Side-chain swaps in a minibinder against a GNAT family N-acetyltransferase

The starting design, a minibinder of 64 residues, had no settled position against its target, a GNAT family N-acetyltransferase from Bacillota. Every structure and outcome here was predicted by computer, and none was tested at the bench.

The target sequence was: MDNYTIKIAKGLANNADARLIRQQVFVEEQGFVNEFDDIDHEAYHAVIYTGGYPIATGRLFDENGEAHIGRICVRKAYRGRDLGRMIVEALEKQAEKVGYKEVGLSAQTRVQPFYEKLGYTAYGDVYKDEYCPHIAMKKTLSGE

The starting binder sequence was: GEYDKLSAEEKAEIMSVDYAIAKDAPKDEIRAKIERLKGNPKLAFLVPILEDALEGKFDGKDFP

Folding the sequences together gives this model.
């Protein structure tokens, strides 16, 4: 599919279409509260477009000197098209570009297999977030 | 953002499709949208998305 475009920019204000996707998926579909936080101001946000319509997003941020990705979501109508993988790979490339050697994330346990197929390995125990069970996962970036 | 660059017609049709699928609109409504959009070369890319919804391929689970 060659009709997708991806934009990555630092700060949610510089890639505000990410907000539209997260509002639909996390707030409206999943019932999350307090979805937007201060990390959004410093994170890199990736957004995938089709025909100019924003359909998938994710963010990359630094936590205590370590790269993390999160808030990865795809609008319901556009799932099953590998867009989540495209977002994750774009954020990994951005992390490598800025000097990180490893990326971590906190995965909802229902999507752990998705990240395992992308080379992430679970570590630690399952823990509960305010919304659902999670597990920490990490991946060494391909620099060596 | 890039969304603001879409024409009003494009936004309205895209939003109509997105909303219909997200809210599990009646299948007759989905079929009517397909027939209308098949005749519109600019928006025909929405037809496969609507056809997937008719077949129940989006169950709301799991994959980003």
């Amino acid at each position: 599919m060659d009709n997708y475009t991806i934009k990555i920019a630092k700060g949610l204000a510089n890639n505000a279409d990410a907000r539209l996707i997260r509002q639909q998926v996390f707030v409206e579909e999943q019932g999350f509260v307090n979805e937007f936080d201060d990390i959004d101001h410093e994170a890199y946000h990736a957004v995938i477009y089709t025909g100019g319509y924003p359909i998938a997003t994710g963010r990359l941020f630094d936590e205590n000197g370590e790269a993390h990705i999160g808030r990865i979501c795809v609008r319901k109508a556009y799932r099953g098209r590998d867009l989540g993988r495209m977002i994750v790979e774009a954020l990994e490339k951005q992390a490598e570009k800025v000097g990180y050697k490893e990326v971590g994330l906190s995965a909802q346990t229902r999507v752990q297999p998705f990240y395992e197929k992308l080379g992430y390995t679970a570590y630690g125990d399952v823990y509960k977030d305010e919304y659902c069970p999670h597990i920490a996962m990490k991946k060494t970036l391909s620099g060596e | 953002g890039e969304y603001d660059k879409l024409s009003a017609e494009e936004k309205a049709e895209i939003m109509s499709v997105d909303y219909a699928i997200a809210k599990d609109a009646p299948k007759d409504e989905i079929r009517a949208k397909i027939e209308r959009l098949k005749g519109n070369p600019k928006l025909a890319f929405l037809v496969p998305i609507l056809e997937d919804a008719l077949e129940g391929k989006f169950d709301g689970k799991d994959f980003p």

Each candidate was made from the running best, at first the starting design, and compared with it. Swaps always refer to binder residues.

1. We begin in the binder's first helix with p.Asp18Ala, which was expected to hurt. The swap cut a negatively charged side chain down to a methyl group. Neither version could be placed reliably on the target, so no contact explained the drop.

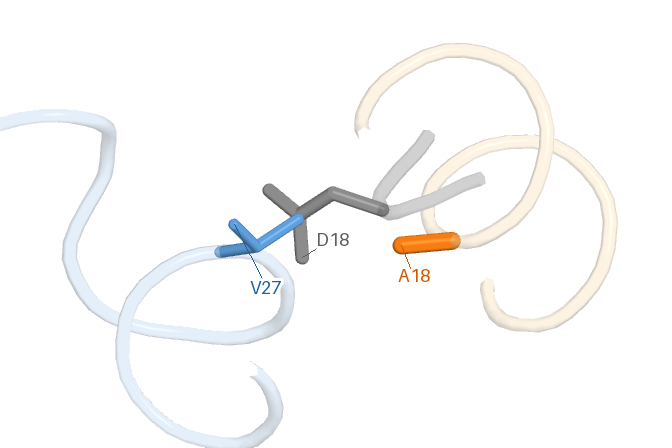
The p.Asp18Ala swap near target Val27, with the old binder laid onto the new pose; in close-ups the old side chain is gray, the new one orange and target residues blue. Each close-up shows one of several predicted models, with close polar atoms joined by dashes; the text follows the consensus of the predictions, so the two can differ.

2. At the same position, p.Asp18Trp was also expected to hurt. A large aromatic ring system offered much more surface to bury, but the binder's placement remained uncertain and gave no structural explanation.

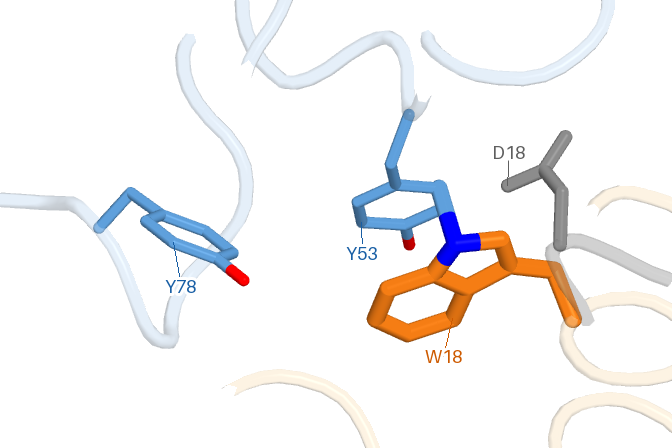
The p.Asp18Trp swap with target Tyr53 and Tyr78, the old binder laid onto the new pose.

3. In the loop at the binder's N terminus, p.Tyr3Arg was expected to hurt as well. It traded an aromatic ring for a flexible, positively charged side chain, again with no dependable contacts to interpret. The starting design remained the running best.

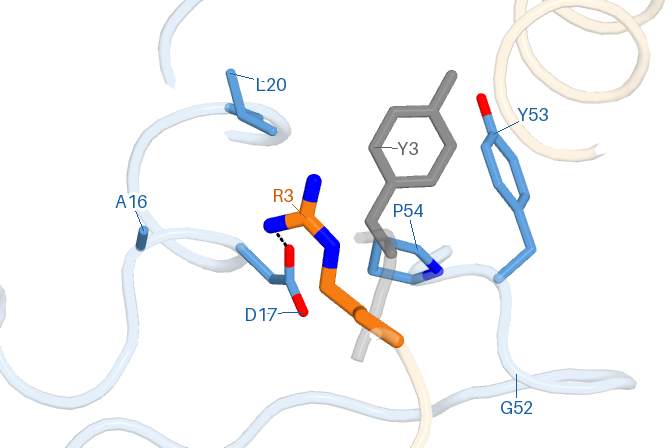
The p.Tyr3Arg swap with target Asp17, Leu20, Gly52, Tyr53 and Pro54.

4. At the other end of the chain, p.Pro64Phe was expected to help a great deal. The previously unplaced binder now took up a defined pose. Its terminal Phe64 rested against target Ile72, Gly84, Val111 and Phe114, and made a main-chain hydrogen bond with the backbone of target Gly80. Burying a ring in this largely nonpolar patch plausibly anchored the tail. This candidate became the running best.

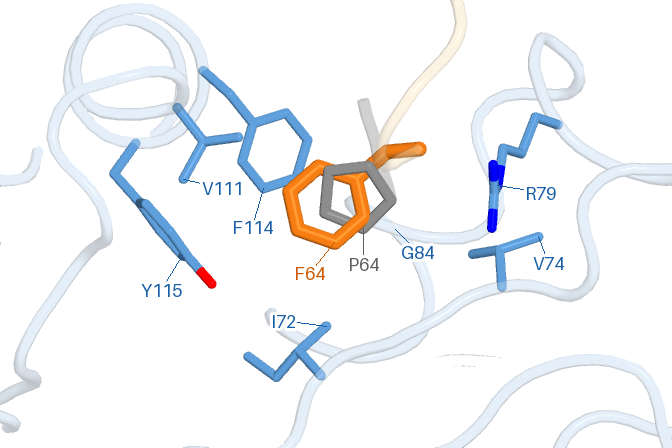
The p.Pro64Phe swap among target Ile72, Gly84, Val111 and Phe114.

5. One residue earlier in that loop, p.Phe63Ser was expected to hurt badly. Binder Phe63 had lain against target Arg110 and Val111, with a backbone hydrogen bond to Arg79. In a shifted pose, the serine met target Phe26 and Cys73 and hydrogen-bonded to Gln30 and Arg110. Binder Glu2 and Tyr3 also lost their backbone bonds to target Gly51 and found other partners. In this background, the ring may have helped hold the whole arrangement in place.

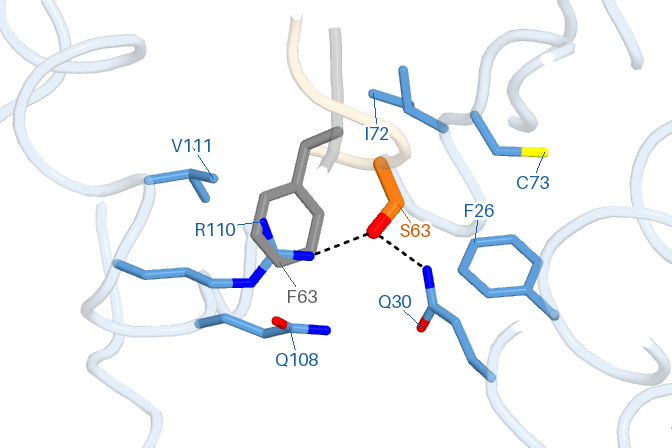
The p.Phe63Ser swap with target Phe26, Gln30, Cys73, Arg110 and Val111.

6. Back in the first helix, p.Tyr19Arg was expected to make little difference. Binder Tyr19 had leaned on target Gln24 and Glu28 and hydrogen-bonded to the latter, whereas arginine formed a salt bridge with that glutamate. The charge pair seemed to repay roughly what the ring had provided, and the running best kept its tyrosine.

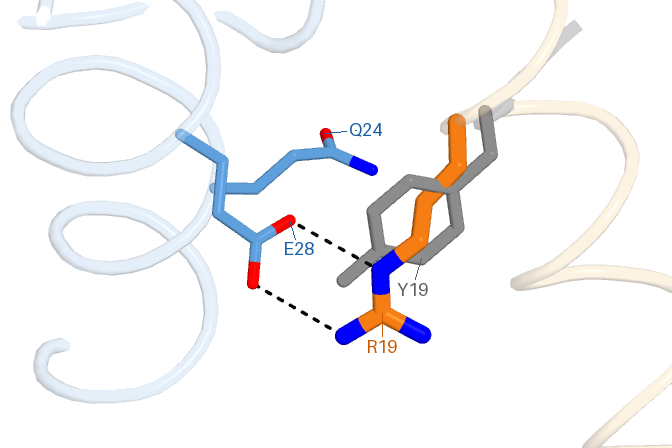
The p.Tyr19Arg swap beside target Gln24 and Glu28.

7. With p.Phe64Leu, at the tip of the tail, the expectation was that it would hurt. Leucine still reached target Ile72 and Phe114 and added Cys73, but lacked phenylalanine's contacts with Gly84 and Val111 and its bond to Gly80. The pose moved, and the binder's N terminus let go of target Gly51. Being nonpolar was apparently not enough here, and shape probably mattered too.

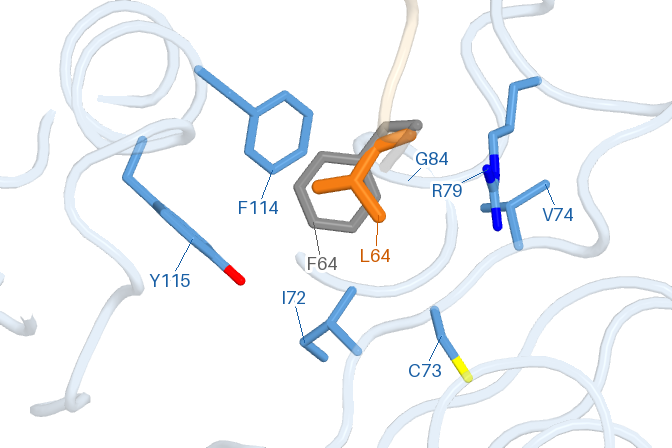
The p.Phe64Leu swap with target Ile72, Cys73, Gly84 and Phe114.

8. The swap p.Asp18Ala came up again, now alongside binder Phe64, and was expected to hurt severely. This time we can see what the aspartate had been doing: it sat against target Tyr53, hydrogen-bonded to it, and formed a salt bridge with target Arg75. A methyl group could supply neither polar interaction, and the binder lost its defined pose.

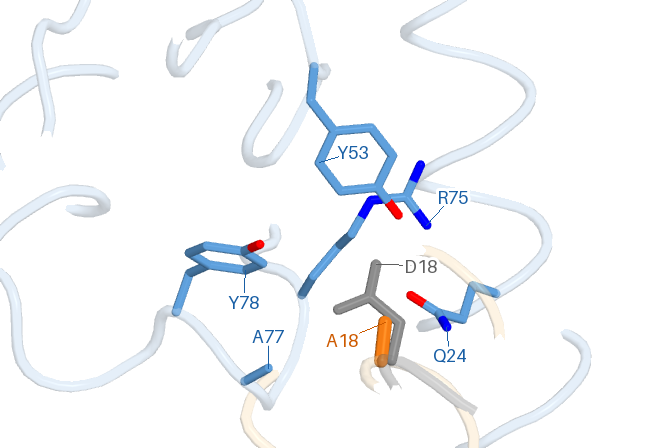
The p.Asp18Ala swap with target Tyr53, Arg75 and Tyr78, the variant laid onto the earlier design's pose.

9. A bulkier replacement, p.Asp18Phe, was likewise expected to hurt a lot. The ring could not reproduce the aspartate's hydrogen bond to target Tyr53 or its charge pairing with target Arg75, and no reliable placement emerged. Nonpolar bulk appeared to be no substitute for the carboxylate.

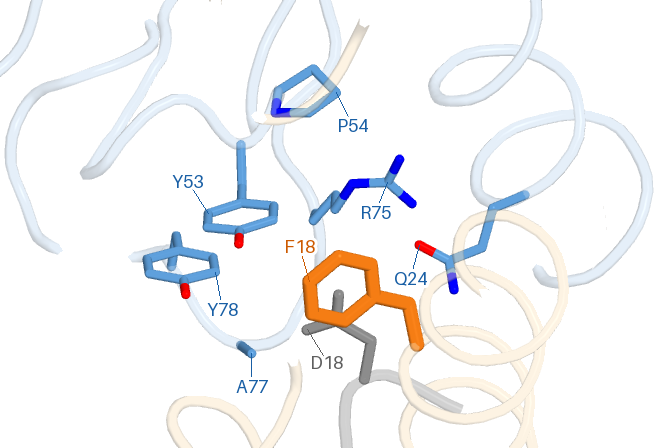
The p.Asp18Phe swap with target Tyr53, Pro54, Arg75 and Tyr78.

10. Removing a single hydroxyl with p.Tyr3Phe was expected to hurt. Binder Tyr3 had lain over target Gly52 and Tyr53, bonded backbone to backbone with Gly51. Phenylalanine instead contacted target Leu20, Tyr53 and Pro54, with a backbone hydrogen bond to Asp17. As the pose changed, binder Tyr19 lost its hold on target Glu28. The hydroxyl had no hydrogen bond of its own to the target, so the contacts left the cause of the shift unclear.

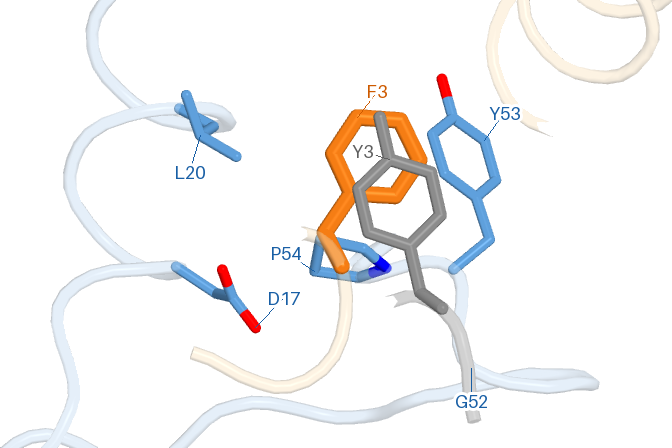
The p.Tyr3Phe swap with target Asp17, Leu20, Gly52, Tyr53 and Pro54, the old binder laid onto the new pose.

11. Next came p.Asp18Gly, and it was expected to hurt greatly. No side chain remained to engage target Tyr53 and Arg75, and the binder's position became uncertain. Glycine may also have loosened the helix, but since alanine and phenylalanine fared similarly, the missing carboxylate was the likelier common cause.

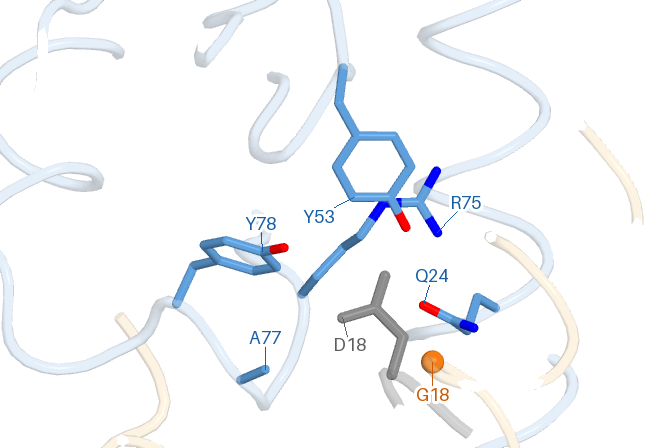
The p.Asp18Gly swap with target Gln24, Tyr53, Arg75 and Tyr78.

12. About one helical turn earlier, p.Ile14Phe was expected to hurt. Binder Ile14 had pressed against target Tyr53, and phenylalanine kept that contact while also reaching target Met1. Binder Asp62 gained a contact with target Gly80, but binder Tyr19 lost its hydrogen bond to target Glu28, and binder Ile49 left target Tyr78. The larger side chain perhaps disturbed more than it added.

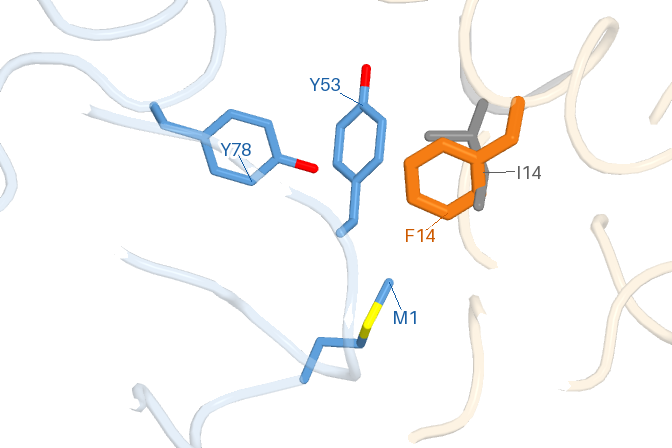
The p.Ile14Phe swap with target Met1, Tyr53 and Tyr78.

13. The conservative swap p.Tyr19Phe was expected to hurt too. Without the hydroxyl, the hydrogen bond to target Glu28 disappeared, and the ring only grazed target Gln24 and Glu28. Given that arginine had matched tyrosine, this suggested that the position benefited more from a polar partner for the glutamate than from a ring alone.

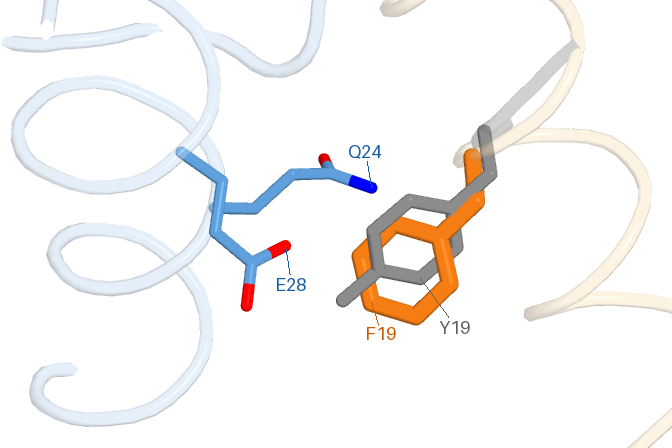
The p.Tyr19Phe swap beside target Gln24 and Glu28.

14. In the N-terminal loop, p.Asp4Leu was expected to hurt sharply. Binder Asp4 had only brushed target Gly51 and Gly52, and leucine made no lasting contact, so direct interactions explained little. However, binder Glu2 and Tyr3 lost their backbone bonds to target Gly51, and Tyr3 came off target Tyr53. The aspartate may have supported the loop shape those neighbours needed.

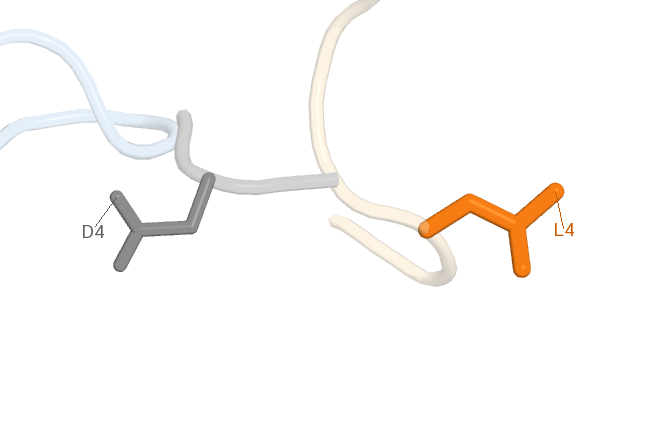
The p.Asp4Leu swap, with the old binder laid onto the new pose and no target residue near enough to draw.

15. The combination p.Tyr19Arg + p.Phe63Ser + p.Phe64Pro was expected to help. Binder Arg19 replaced tyrosine's contacts with a salt bridge to target Glu28. Binder Ser63 lay against target Arg79, where phenylalanine had covered target Arg110 and Val111. Binder Pro64 kept target Ile72, Val111 and Phe114 and added Tyr115, giving up Gly84 and the bond to Gly80. The pose shifted: binder Asp18 exchanged its salt bridge with target Arg75 for a hydrogen bond and packing with target Tyr78, binder Phe45 reached target Gly51, and binder Phe58 left target Ala77. Alone, the arginine had been neutral and the serine very harmful, while the proline restored the starting residue. The effects therefore seemed to depend on one another, and no single swap could take the credit. All three passed into the new running best.

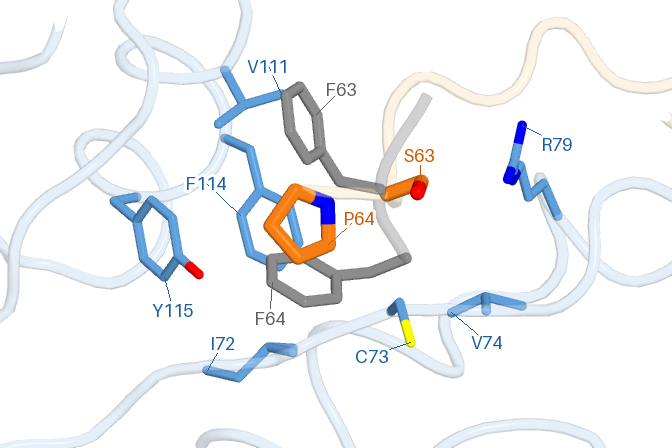
The p.Phe63Ser + p.Phe64Pro swaps with target Ile72, Arg79, Val111, Phe114 and Tyr115, the old binder laid onto the new pose.

16. In the binder's third helix, p.Ile49Thr was expected to help. Isoleucine had touched target Tyr78 and Arg81, while the smaller, more polar threonine kept only the tyrosine. Binder Asp62 left target Gly80 for a salt bridge with target Lys117, binder Pro64 gained target Val74 and Gly84, and binder Phe45 lost target Gly51. The benefit may have been indirect, through a reseating of the tail. This swap was kept.

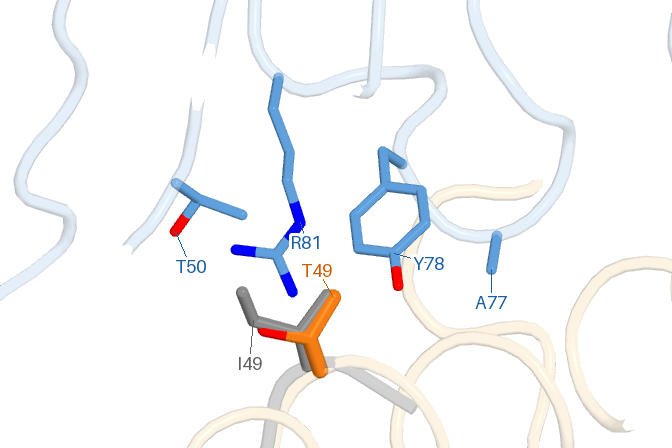
The p.Ile49Thr swap with target Thr50, Ala77, Tyr78 and Arg81.

Candidate 16 was the best overall. It differed from the start by p.Tyr19Arg + p.Ile49Thr + p.Phe63Ser, which together were expected to help greatly, and its interface was predicted with confidence.

Its sequence was: GEYDKLSAEEKAEIMSVDRAIAKDAPKDEIRAKIERLKGNPKLAFLVPTLEDALEGKFDGKDSP

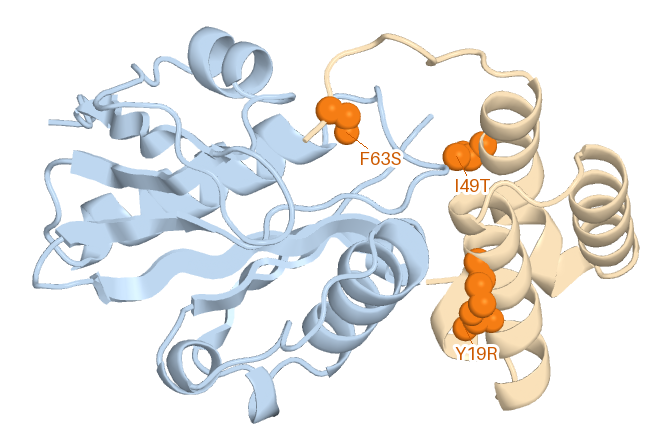
The whole final complex, with the target pale blue, the binder pale orange and the side chains that differ from the start as orange spheres.

So what did this target want from a binder? Most clearly, the predictions favored aspartate at binder position 18, which in the best design hydrogen-bonded to target Tyr53 and Tyr78. Binder Tyr3, Ile14, Met15 and Leu46 gathered around target Tyr53, while the backbones of binder Glu2 and Tyr3 paired with target Gly51. At binder position 19 the predictions favored a side chain able to bond with target Glu28, either arginine or tyrosine, and at position 49 they preferred threonine to isoleucine against target Tyr78.

At the binder's tail, they favored a ring at position 64 in the nonpolar patch around target Ile72 and Phe114, chosen together with its neighbour: Phe63 with Phe64, or Ser63 with Pro64 in the company of Arg19. Binder Asp24, Asp52 and Asp62 paired with target Lys76, Arg81 and Lys117 respectively, though no swap tested those aspartates.

In the backgrounds tried, the predictions argued against removing the binder's carboxylate at 18, putting phenylalanine at 3, 14 or 19, arginine at 3, or leucine at 4 or 64, and placing serine at 63 beside Phe64.